# Substitutions in a minibinder against a CheW-like domain

The target was a bacterial CheW-like domain-containing protein.

Target sequence: MLLLLFETSDGRYALDSRDVVEIIPLVIPKKITAGPAYMAGIINYRGEPVPIFDLCALADGTPCKHLYSTRIILVRYPLAAEREKLVGLIAERVTDVVKSDHTDLGSSGILIDEALNSSAAGSGNDEIIQRFDLQGIIPKDVVCELFKE

Starting minibinder: MRLTIIVRYRHRGERRTVTVTVDLDPDRPRITLTGYDPEPGDEADFEVKDDDGRVPLSESQYFDFVGDTLNFFFRVKDGDDDVLYVARLERAR

Co-folded model of the target and the binder:
Amino acid sequence: MLLLLFETSDGRYALDSRDVVEIIPLVIPKKITAGPAYMAGIINYRGEPVPIFDLCALADGTPCKHLYSTRIILVRYPLAAEREKLVGLIAERVTDVVKSDHTDLGSSGILIDEALNSSAAGSGNDEIIQRFDLQGIIPKDVVCELFKE
Amino acid sequence: MRLTIIVRYRHRGERRTVTVTVDLDPDRPRITLTGYDPEPGDEADFEVKDDDGRVPLSESQYFDFVGDTLNFFFRVKDGDDDVLYVARLERAR
């Protein structure tokens, strides 16, 4: 399984890279009056309105810093059995794509950064990466409400 | 699949170009590029071509540096493989 590694204000995360459409530079979303506090707004992506959620705001209530490294991760969000919609996720840094042999790394979703990559210093074994469960973090009913059809 | 990766950036006001040809490996999505000497805050232009001069599946993206690395992500579909790659640009040593 290939995982995209990224960072928020509270730690390191991984998501299934098959869900990733694109990683784009931060653009400031147009705020809307509805939606949860962690929704940053809407962008126009190739003529399509895409809701943008701030992963730092989700994690600890404080928006991501607007660093040069700050990115929007565009992902496919499943709604109905056969429908997917684009959503964007703001993260402070997008760092890597790695192969993981732990495709069923439990419901805990905990992954240890591959110590094999950092074995030279002996410090990488303590790095904890949490699996990002897109539907578990951004509730389906929130996304469905934004895409009312 | 074989790709040519072209990175264009400015260093001390001069344009620089790094060109690398790589054979993609779906099991090794990280591609490390060296010979790159950016300054913090420099912008880089990133282009990917296959042997036919086509961009395989993605548009070029620009990322400003954070520290000594710059990451470009691009998706390539080749047969049954649909893989997100990262080109990691590291400073020349």
């Amino acid at each position: 399984m290939l995982l995209l590694l990224f960072e928020t204000s509270d730690g390191r995360y991984a998501l299934d890279s098959r869900d990733v459409v694109e990683i784009i530079p931060l653009v400031i979303p147009k705020k809307i009056t509805a939606g949860p506090a962690y929704m940053a707004g809407i962008i126009n992506y190739r003529g399509e309105p895409v809701p943008i959620f701030d992963l730092c705001a989700l994690a600890d209530g404080t928006p991501c810093k607007h660093l040069y490294s700050t990115r929007i991760i565009l992902v496919r969000y499943p709604l109905a059995a056969e429908r997917e919609k684009l959503v964007g996720l703001i993260a402070e840094r997008v760092t890597d794509v790695v192969k993981s042999d732990h495709t069923d790394l439990g419901s805990s979703g905990i992954l240890i950064d591959e110590a094999l990559n950092s074995s030279a210093a002996g410090s990488g074994n303590d790095e904890i990466i949490q699996r990002f469960d897109l539907q578990g973090i951004i509730p389906k009913d929130v996304v469905c409400e934004l895409f009312k059809e | 699949m074989r790709l040519t990766i072209i990175v264009r950036y400015r260093h001390r006001g001069e344009r620089r170009t790094v060109t690398v040809t790589v054979d993609l490996d779906p099991d090794r999505p990280r591609i490390t590029l060296t010979g790159y000497d950016p300054e913090p805050g420099d912008e880089a232009d990133f282009e990917v071509k296959d042997d036919d001069g086509r961009v395989p599946l993605s548009e070029s993206q620009y990322f400003d540096f954070v520290g000594d690395t710059l990451n470009f992500f691009f998706r390539v579909k080749d047969g049954d493989d649909d893989v997100l790659y990262v080109a990691r640009l590291e400073r020349a040593r």

All structures and binding outcomes described here were computed, and none was measured in an experiment.

## Round 1: F63L and F73H

F63L with F73H was predicted to give a far worse binder than the starting design, which remained the baseline. The binder's Phe63, on strand 5, had rested against target Arg71. Phe73, on strand 6, had covered a largely nonpolar target patch formed by Leu4, Ile23, Val94, Asp96 and Val97.

The variant could not be placed reliably on the target, so its contacts were unknown. Histidine is smaller and more polar than phenylalanine and plausibly suited that patch poorly, but F63L may also have contributed.

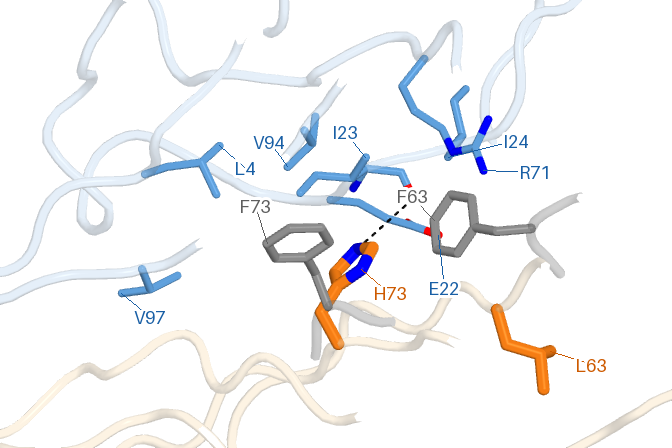
F73H and F63L near target Leu4, Ile23, Arg71, Val94 and Val97, with old side chains in gray, new ones in orange and target residues in blue. Dashes in these pictures mark polar contacts in a single prediction; the text counts only contacts that most of the models share.

## Round 2: D64H and R75L

For predicted binding, D64H with R75L was very harmful, and both were discarded. Binder Asp64, in a loop, had lain against target Tyr68, while Arg75 on strand 6 had hydrogen-bonded to the target backbone at Ser17 and Val20.

No dependable complex emerged. A leucine side chain cannot donate hydrogen bonds, which offers a likely explanation, although the histidine's effect was not separated out.

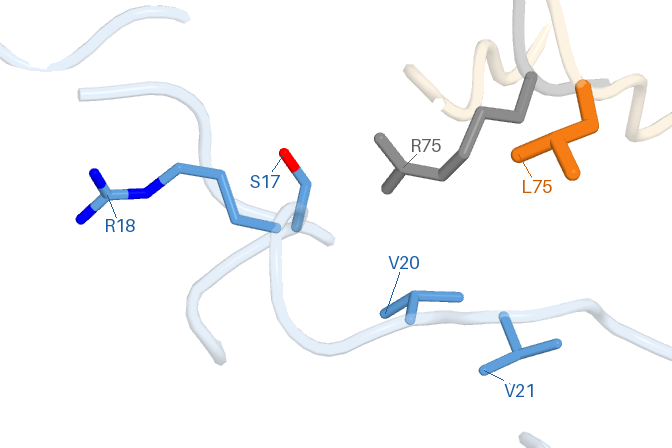
R75L, overlaid on the earlier pose, beside target Ser17, Arg18, Val20 and Val21.

## Round 3: Y62M and L84F

Y62M with L84F appeared to leave modelled affinity far lower, so the baseline stood. The binder's Tyr62, on strand 5, had only grazed target Pro25 and Arg71, whereas Leu84 on strand 7 had nestled against target Ser17, Val20 and Val97.

The variant's position on the target was uncertain. Phenylalanine preserves leucine's hydrophobicity, but its larger, rigid ring may not have fitted the same space. A cost from Y62M could not be excluded.

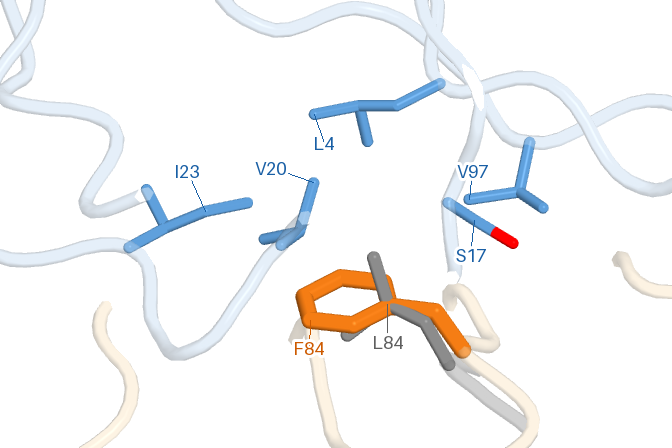
L84F among target Leu4, Ser17, Val20, Ile23 and Val97.

## Round 4: F63P and D64F

By the model's reckoning, the variant with F63P and D64F bound much more weakly than the baseline, and it was dropped. These binder neighbors, where strand 5 runs into a loop, had contacted target Arg71 and Tyr68, respectively.

There was no trustworthy arrangement from which to read new contacts. Proline lacks the backbone amide hydrogen used in strand pairing and may have distorted this segment. Exchanging a small, charged loop residue for a bulky ring could also have mattered.

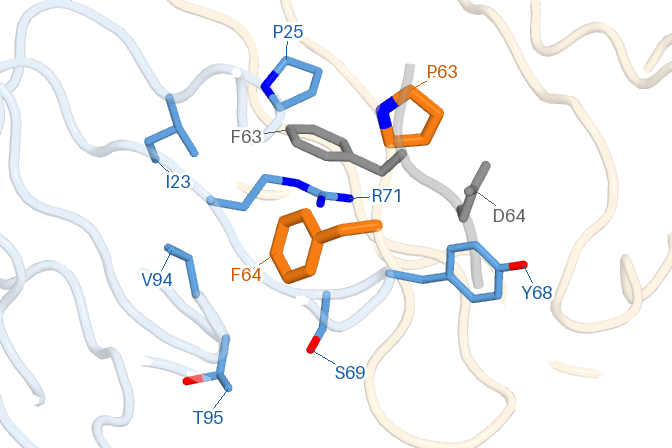
D64F and F63P, overlaid on the earlier pose, near target Pro25, Tyr68, Ser69 and Arg71.

## Round 5: E59Q and Q61L

There was reason to expect that E59Q with Q61L made binding stronger, and this variant became the baseline. Both positions lie on binder strand 5. Glu59 had formed a salt bridge with target Arg46, while the neutral Gln59 hydrogen-bonded to the backbone of target Ile23. Binder Gln61 had merely brushed target Glu22 and Ile23, but its replacement, leucine, settled against target Pro25 and Arg71.

Elsewhere, binder Val66 gained a backbone hydrogen bond to target Arg93, and binder Asn71 and Phe73 gained packing against target Thr95. Glutamine can donate a hydrogen bond that charged glutamate cannot, and leucine suits a proline ring and the hydrocarbon stem of arginine. Together they may have seated the binder more snugly, though neither could be credited alone.

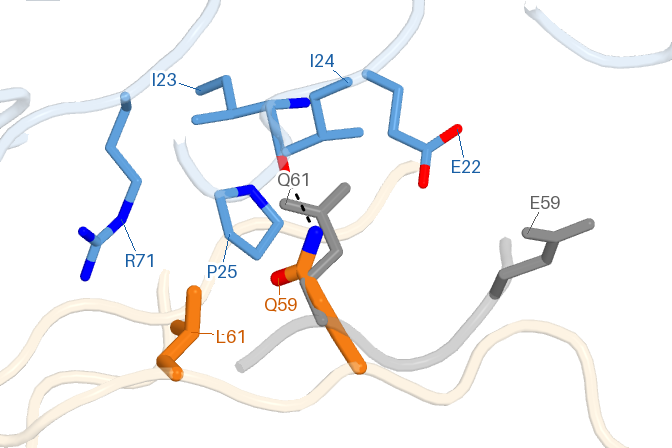
Q61L and E59Q, with the old binder overlaid on the new pose, beside target Glu22, Ile23, Ile24, Pro25 and Arg71.

## Round 6: F73D

The prediction for F73D was a far worse binder, and the substitution was rejected. Binder Phe73 had spanned target Leu4, Ile23 and the stretch from Val94 to Val97. With aspartate there, no credible binding arrangement was found.

Unlike round 1, this round isolated position 73. Aspartate probably failed to cover the nonpolar patch, and burying its charge near target Asp96 would be costly. The histidine result was consistent with the same need for a large hydrophobic side chain.

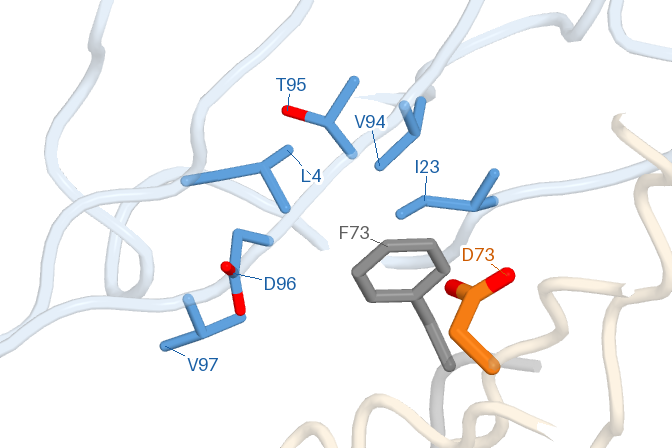
F73D with target Leu4, Ile23, Val94, Thr95, Asp96 and Val97.

## Round 7: S60G and R88E

S60G with R88E was severely detrimental to computed binding and was not kept. The binder's Ser60, on strand 5, had lightly touched target Pro25, and Arg88 on strand 7 had formed a salt bridge with target Asp96. Neither replacement held a consistent contact.

Binder Gln59, Leu61 and Tyr62 also lost their respective interactions with target Ile23, Pro25 and Tyr68. The charge reversal removed an attraction, and flexible glycine may have loosened strand 5. Either could have accounted for much of the decline.

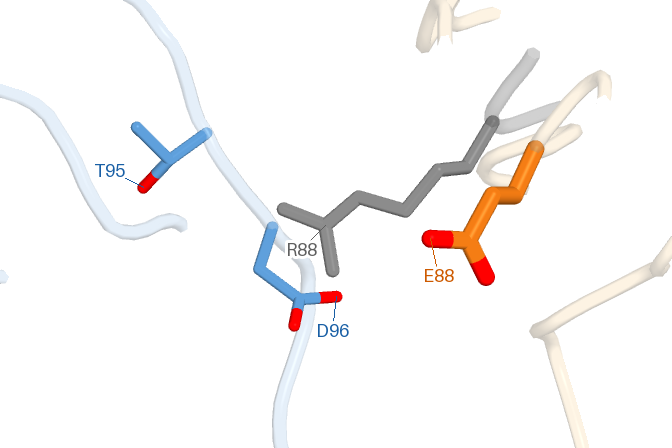
R88E beside target Thr95 and Asp96.

## Round 8: N71L and L84N

It seemed that N71L with L84N left predicted affinity much lower, and the baseline was unchanged. Binder Asn71, on strand 6, had hydrogen-bonded to the backbone of target Val94 and Thr95 and leaned on the latter. Binder Leu84 had still been lodged against target Ser17, Val20 and Val97.

The variant had no well-defined placement. Leucine and asparagine are similar in shape but differ in polarity, so the pair plausibly removed hydrogen bonding at one site and hydrophobic packing at the other.

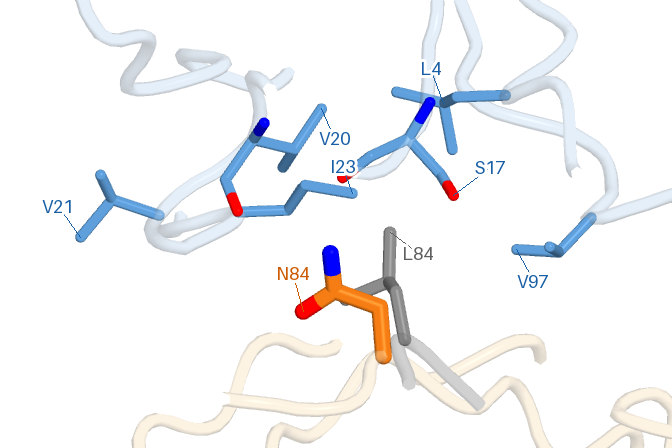
L84N, overlaid on the earlier pose, near target Leu4, Ser17, Val20 and Val97.

## Round 9: Y62R

The model rated the Y62R variant a stronger binder than the baseline, and the substitution was carried forward with E59Q and Q61L. On binder strand 5, Tyr62 had by now been resting against target Tyr68, and arginine kept that partner.

Arginine can lie along an aromatic ring and attract it through a cation–π interaction, which may have helped. The contacts did not establish a cause, however. The only addition elsewhere brought binder Arg75 near target Arg76, a normally unfavorable meeting of like charges.

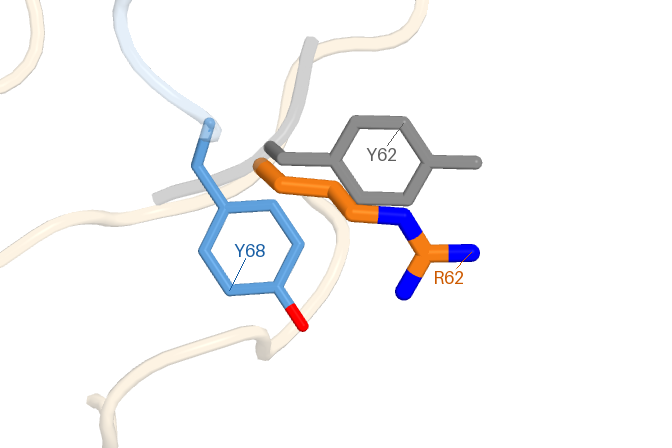
Y62R next to target Tyr68.

## Round 10: D27P and R88Y

D27P with R88Y was expected to weaken binding, and the pair was set aside. Binder Asp27, in a loop, had made a salt bridge with target Lys99, whereas proline found no lasting partner. Binder Arg88 had combined its salt bridge to target Asp96 with a hydrogen bond to the backbone of target Thr95. Tyrosine offered only a hydrogen bond to that aspartate.

Binder Val66 also lost its backbone bond to target Arg93, and binder Asn71 its packing against target Thr95. Giving up charge pairing was a likely cause, though each substitution's share was unknown.

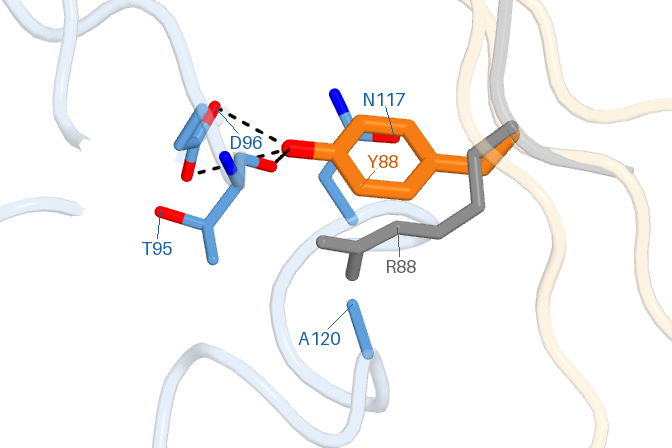
R88Y, with the old binder overlaid on the new pose, near target Thr95, Asp96, Asn117 and Ala120.

## Round 11: R30E

R30E came out as a worse binder in the prediction and was not adopted. Arg30, on binder strand 3, had formed a salt bridge with target Asp96. Glutamate put a negative charge near that same aspartate, presumably exchanging attraction for repulsion. Binder Asn71 and Phe73 also stopped packing against target Thr95.

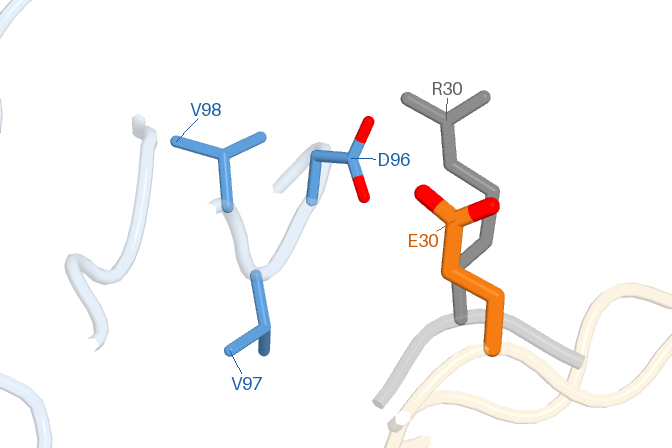
R30E alongside target Asp96, Val97 and Val98.

## Round 12: F73D

Applied to the baseline that now included Y62R, F73D was again very harmful to modelled binding and was discarded. The binder's ring had covered the same target patch as in round 6, and without it the complex once more could not be modelled with confidence. The gain from Y62R evidently could not compensate.

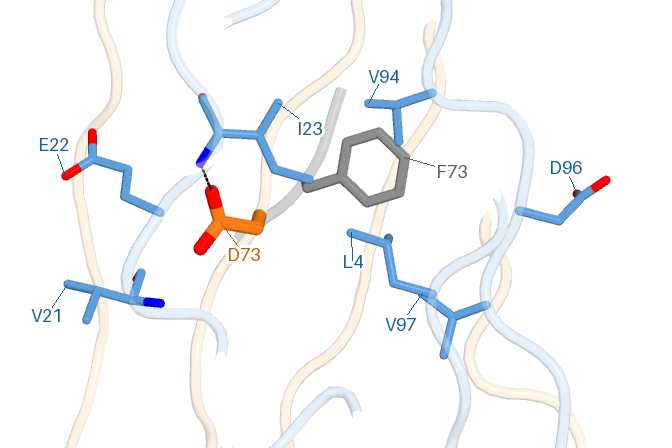
F73D near target Leu4, Val21, Ile23, Val94, Asp96 and Val97.

## Round 13: S60V

S60V appeared to lower computed affinity, so serine stayed. At this position on binder strand 5, both side chains made only glancing contact with target Pro25. Valine generally suits strands, and the contacts did not explain the decline.

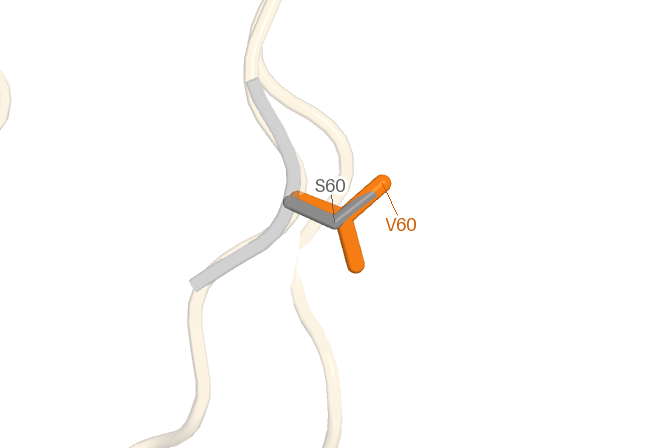
S60V, with no target residue close enough to be drawn.

## Round 14: E47V and G67E

In the model's estimate, the variant with E47V and G67E bound about as well as the baseline, which was retained. Position 47, on binder strand 4, had no persistent target contact as either glutamate or valine. Binder loop position 67 just skimmed target Arg93 before and after, and the new glutamate formed no salt bridge. Both sites were probably too peripheral to matter much.

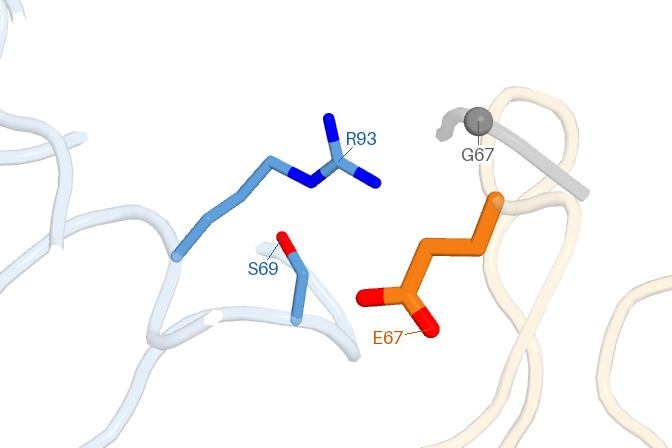
G67E near target Ser69 and Arg93.

## Round 15: P29L

There were grounds to expect much weaker binding from P29L, and it was rejected. The binder's loop residue Pro29 had sat against target Leu2 and Val97, while leucine met Val97 and Val98 instead.

Losses spread further: binder Val66 gave up its backbone bond to target Arg93, and binder Asn71 and Val86 lost their packing against target Thr95 and Val97, respectively. Compact, rigid proline may have shaped the loop so that the rest of the interface could settle.

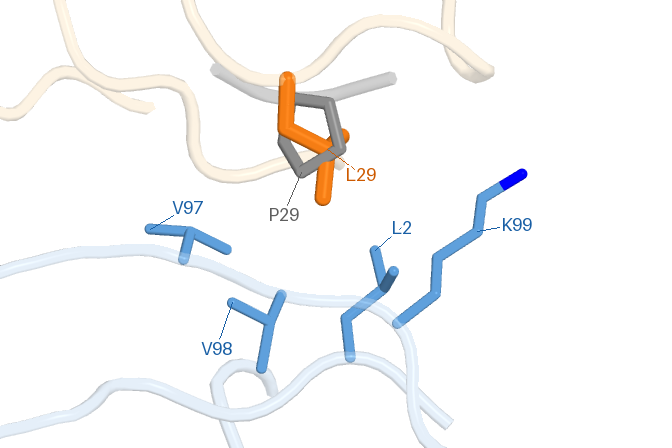
P29L with target Leu2, Val97, Val98 and Lys99.

## Round 16: R30D

R30D was predicted to give a far worse binder, leaving the baseline in place. The salt bridge from binder Arg30 to target Asp96 disappeared, the short aspartate made no regular target contact, and binder Asn71 lost its packing against target Thr95.

Both acidic replacements at position 30 therefore pointed to the value of that salt bridge. The contacts did not show why aspartate fared worse than glutamate.

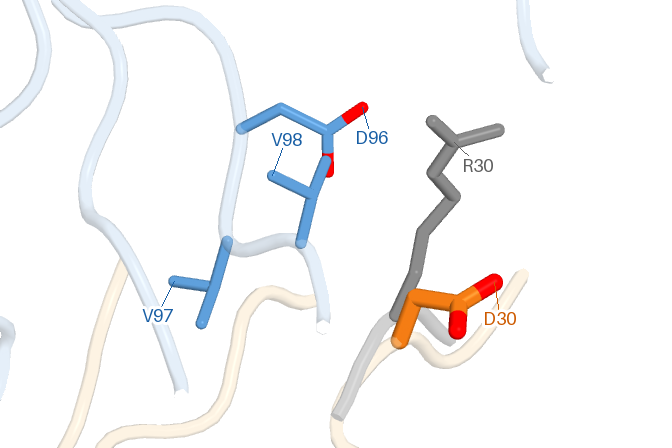
R30D beside target Asp96, Val97 and Val98.

## The design with E59Q, Q61L and Y62R

The best design overall carried E59Q, Q61L and Y62R, all on strand 5. It was predicted to bind far better than the start, with a confidently modelled interface.

Final sequence: MRLTIIVRYRHRGERRTVTVTVDLDPDRPRITLTGYDPEPGDEADFEVKDDDGRVPLSQSLRFDFVGDTLNFFFRVKDGDDDVLYVARLERAR

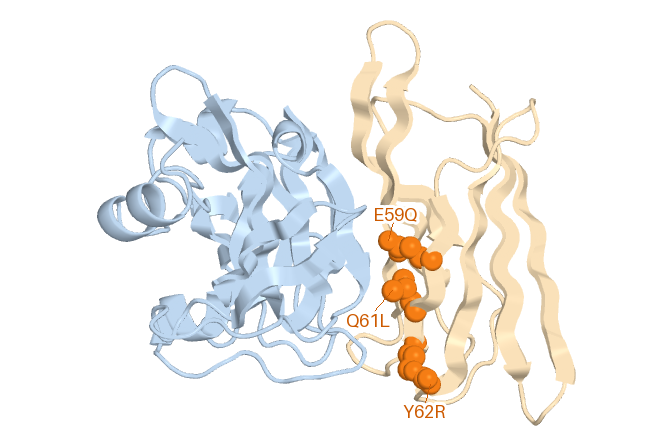
The whole final complex, with the target in pale blue, the binder in pale orange and the side chains changed by E59Q, Q61L and Y62R as orange spheres.

## What this target wants from a binder

The predictions favored a hydrophobic center. The clearest cases were a large nonpolar ring at binder position 73, over target Leu4, Ile23 and Val94 to Val97, and a compact proline at position 29, against target Leu2 and Val97. Binder Val83, Leu84 and Val86 extended this surface, although only Leu84 was varied, and never alone.

Around that center, they favored complementary charges and hydrogen bonds, most clearly binder Arg30 opposite target Asp96. Paired substitutions gave less direct support for binder Arg88 at the same aspartate, binder Asp27 opposite target Lys99, and binder Asn71 and Arg75 as polar partners for the target backbone.

The predicted gains came from binder strand 5. Glutamine at 59 bonded to the backbone of target Ile23, its accompanying leucine at 61 covered target Pro25 and Arg71, and arginine at 62 lay against target Tyr68.

The predictions argued against aspartate at binder position 73, either acidic residue at 30, leucine at 29 and valine at 60. More tentatively, they discouraged proline at 63, a bulkier or polar residue at 84, and removing arginine from 75 or 88.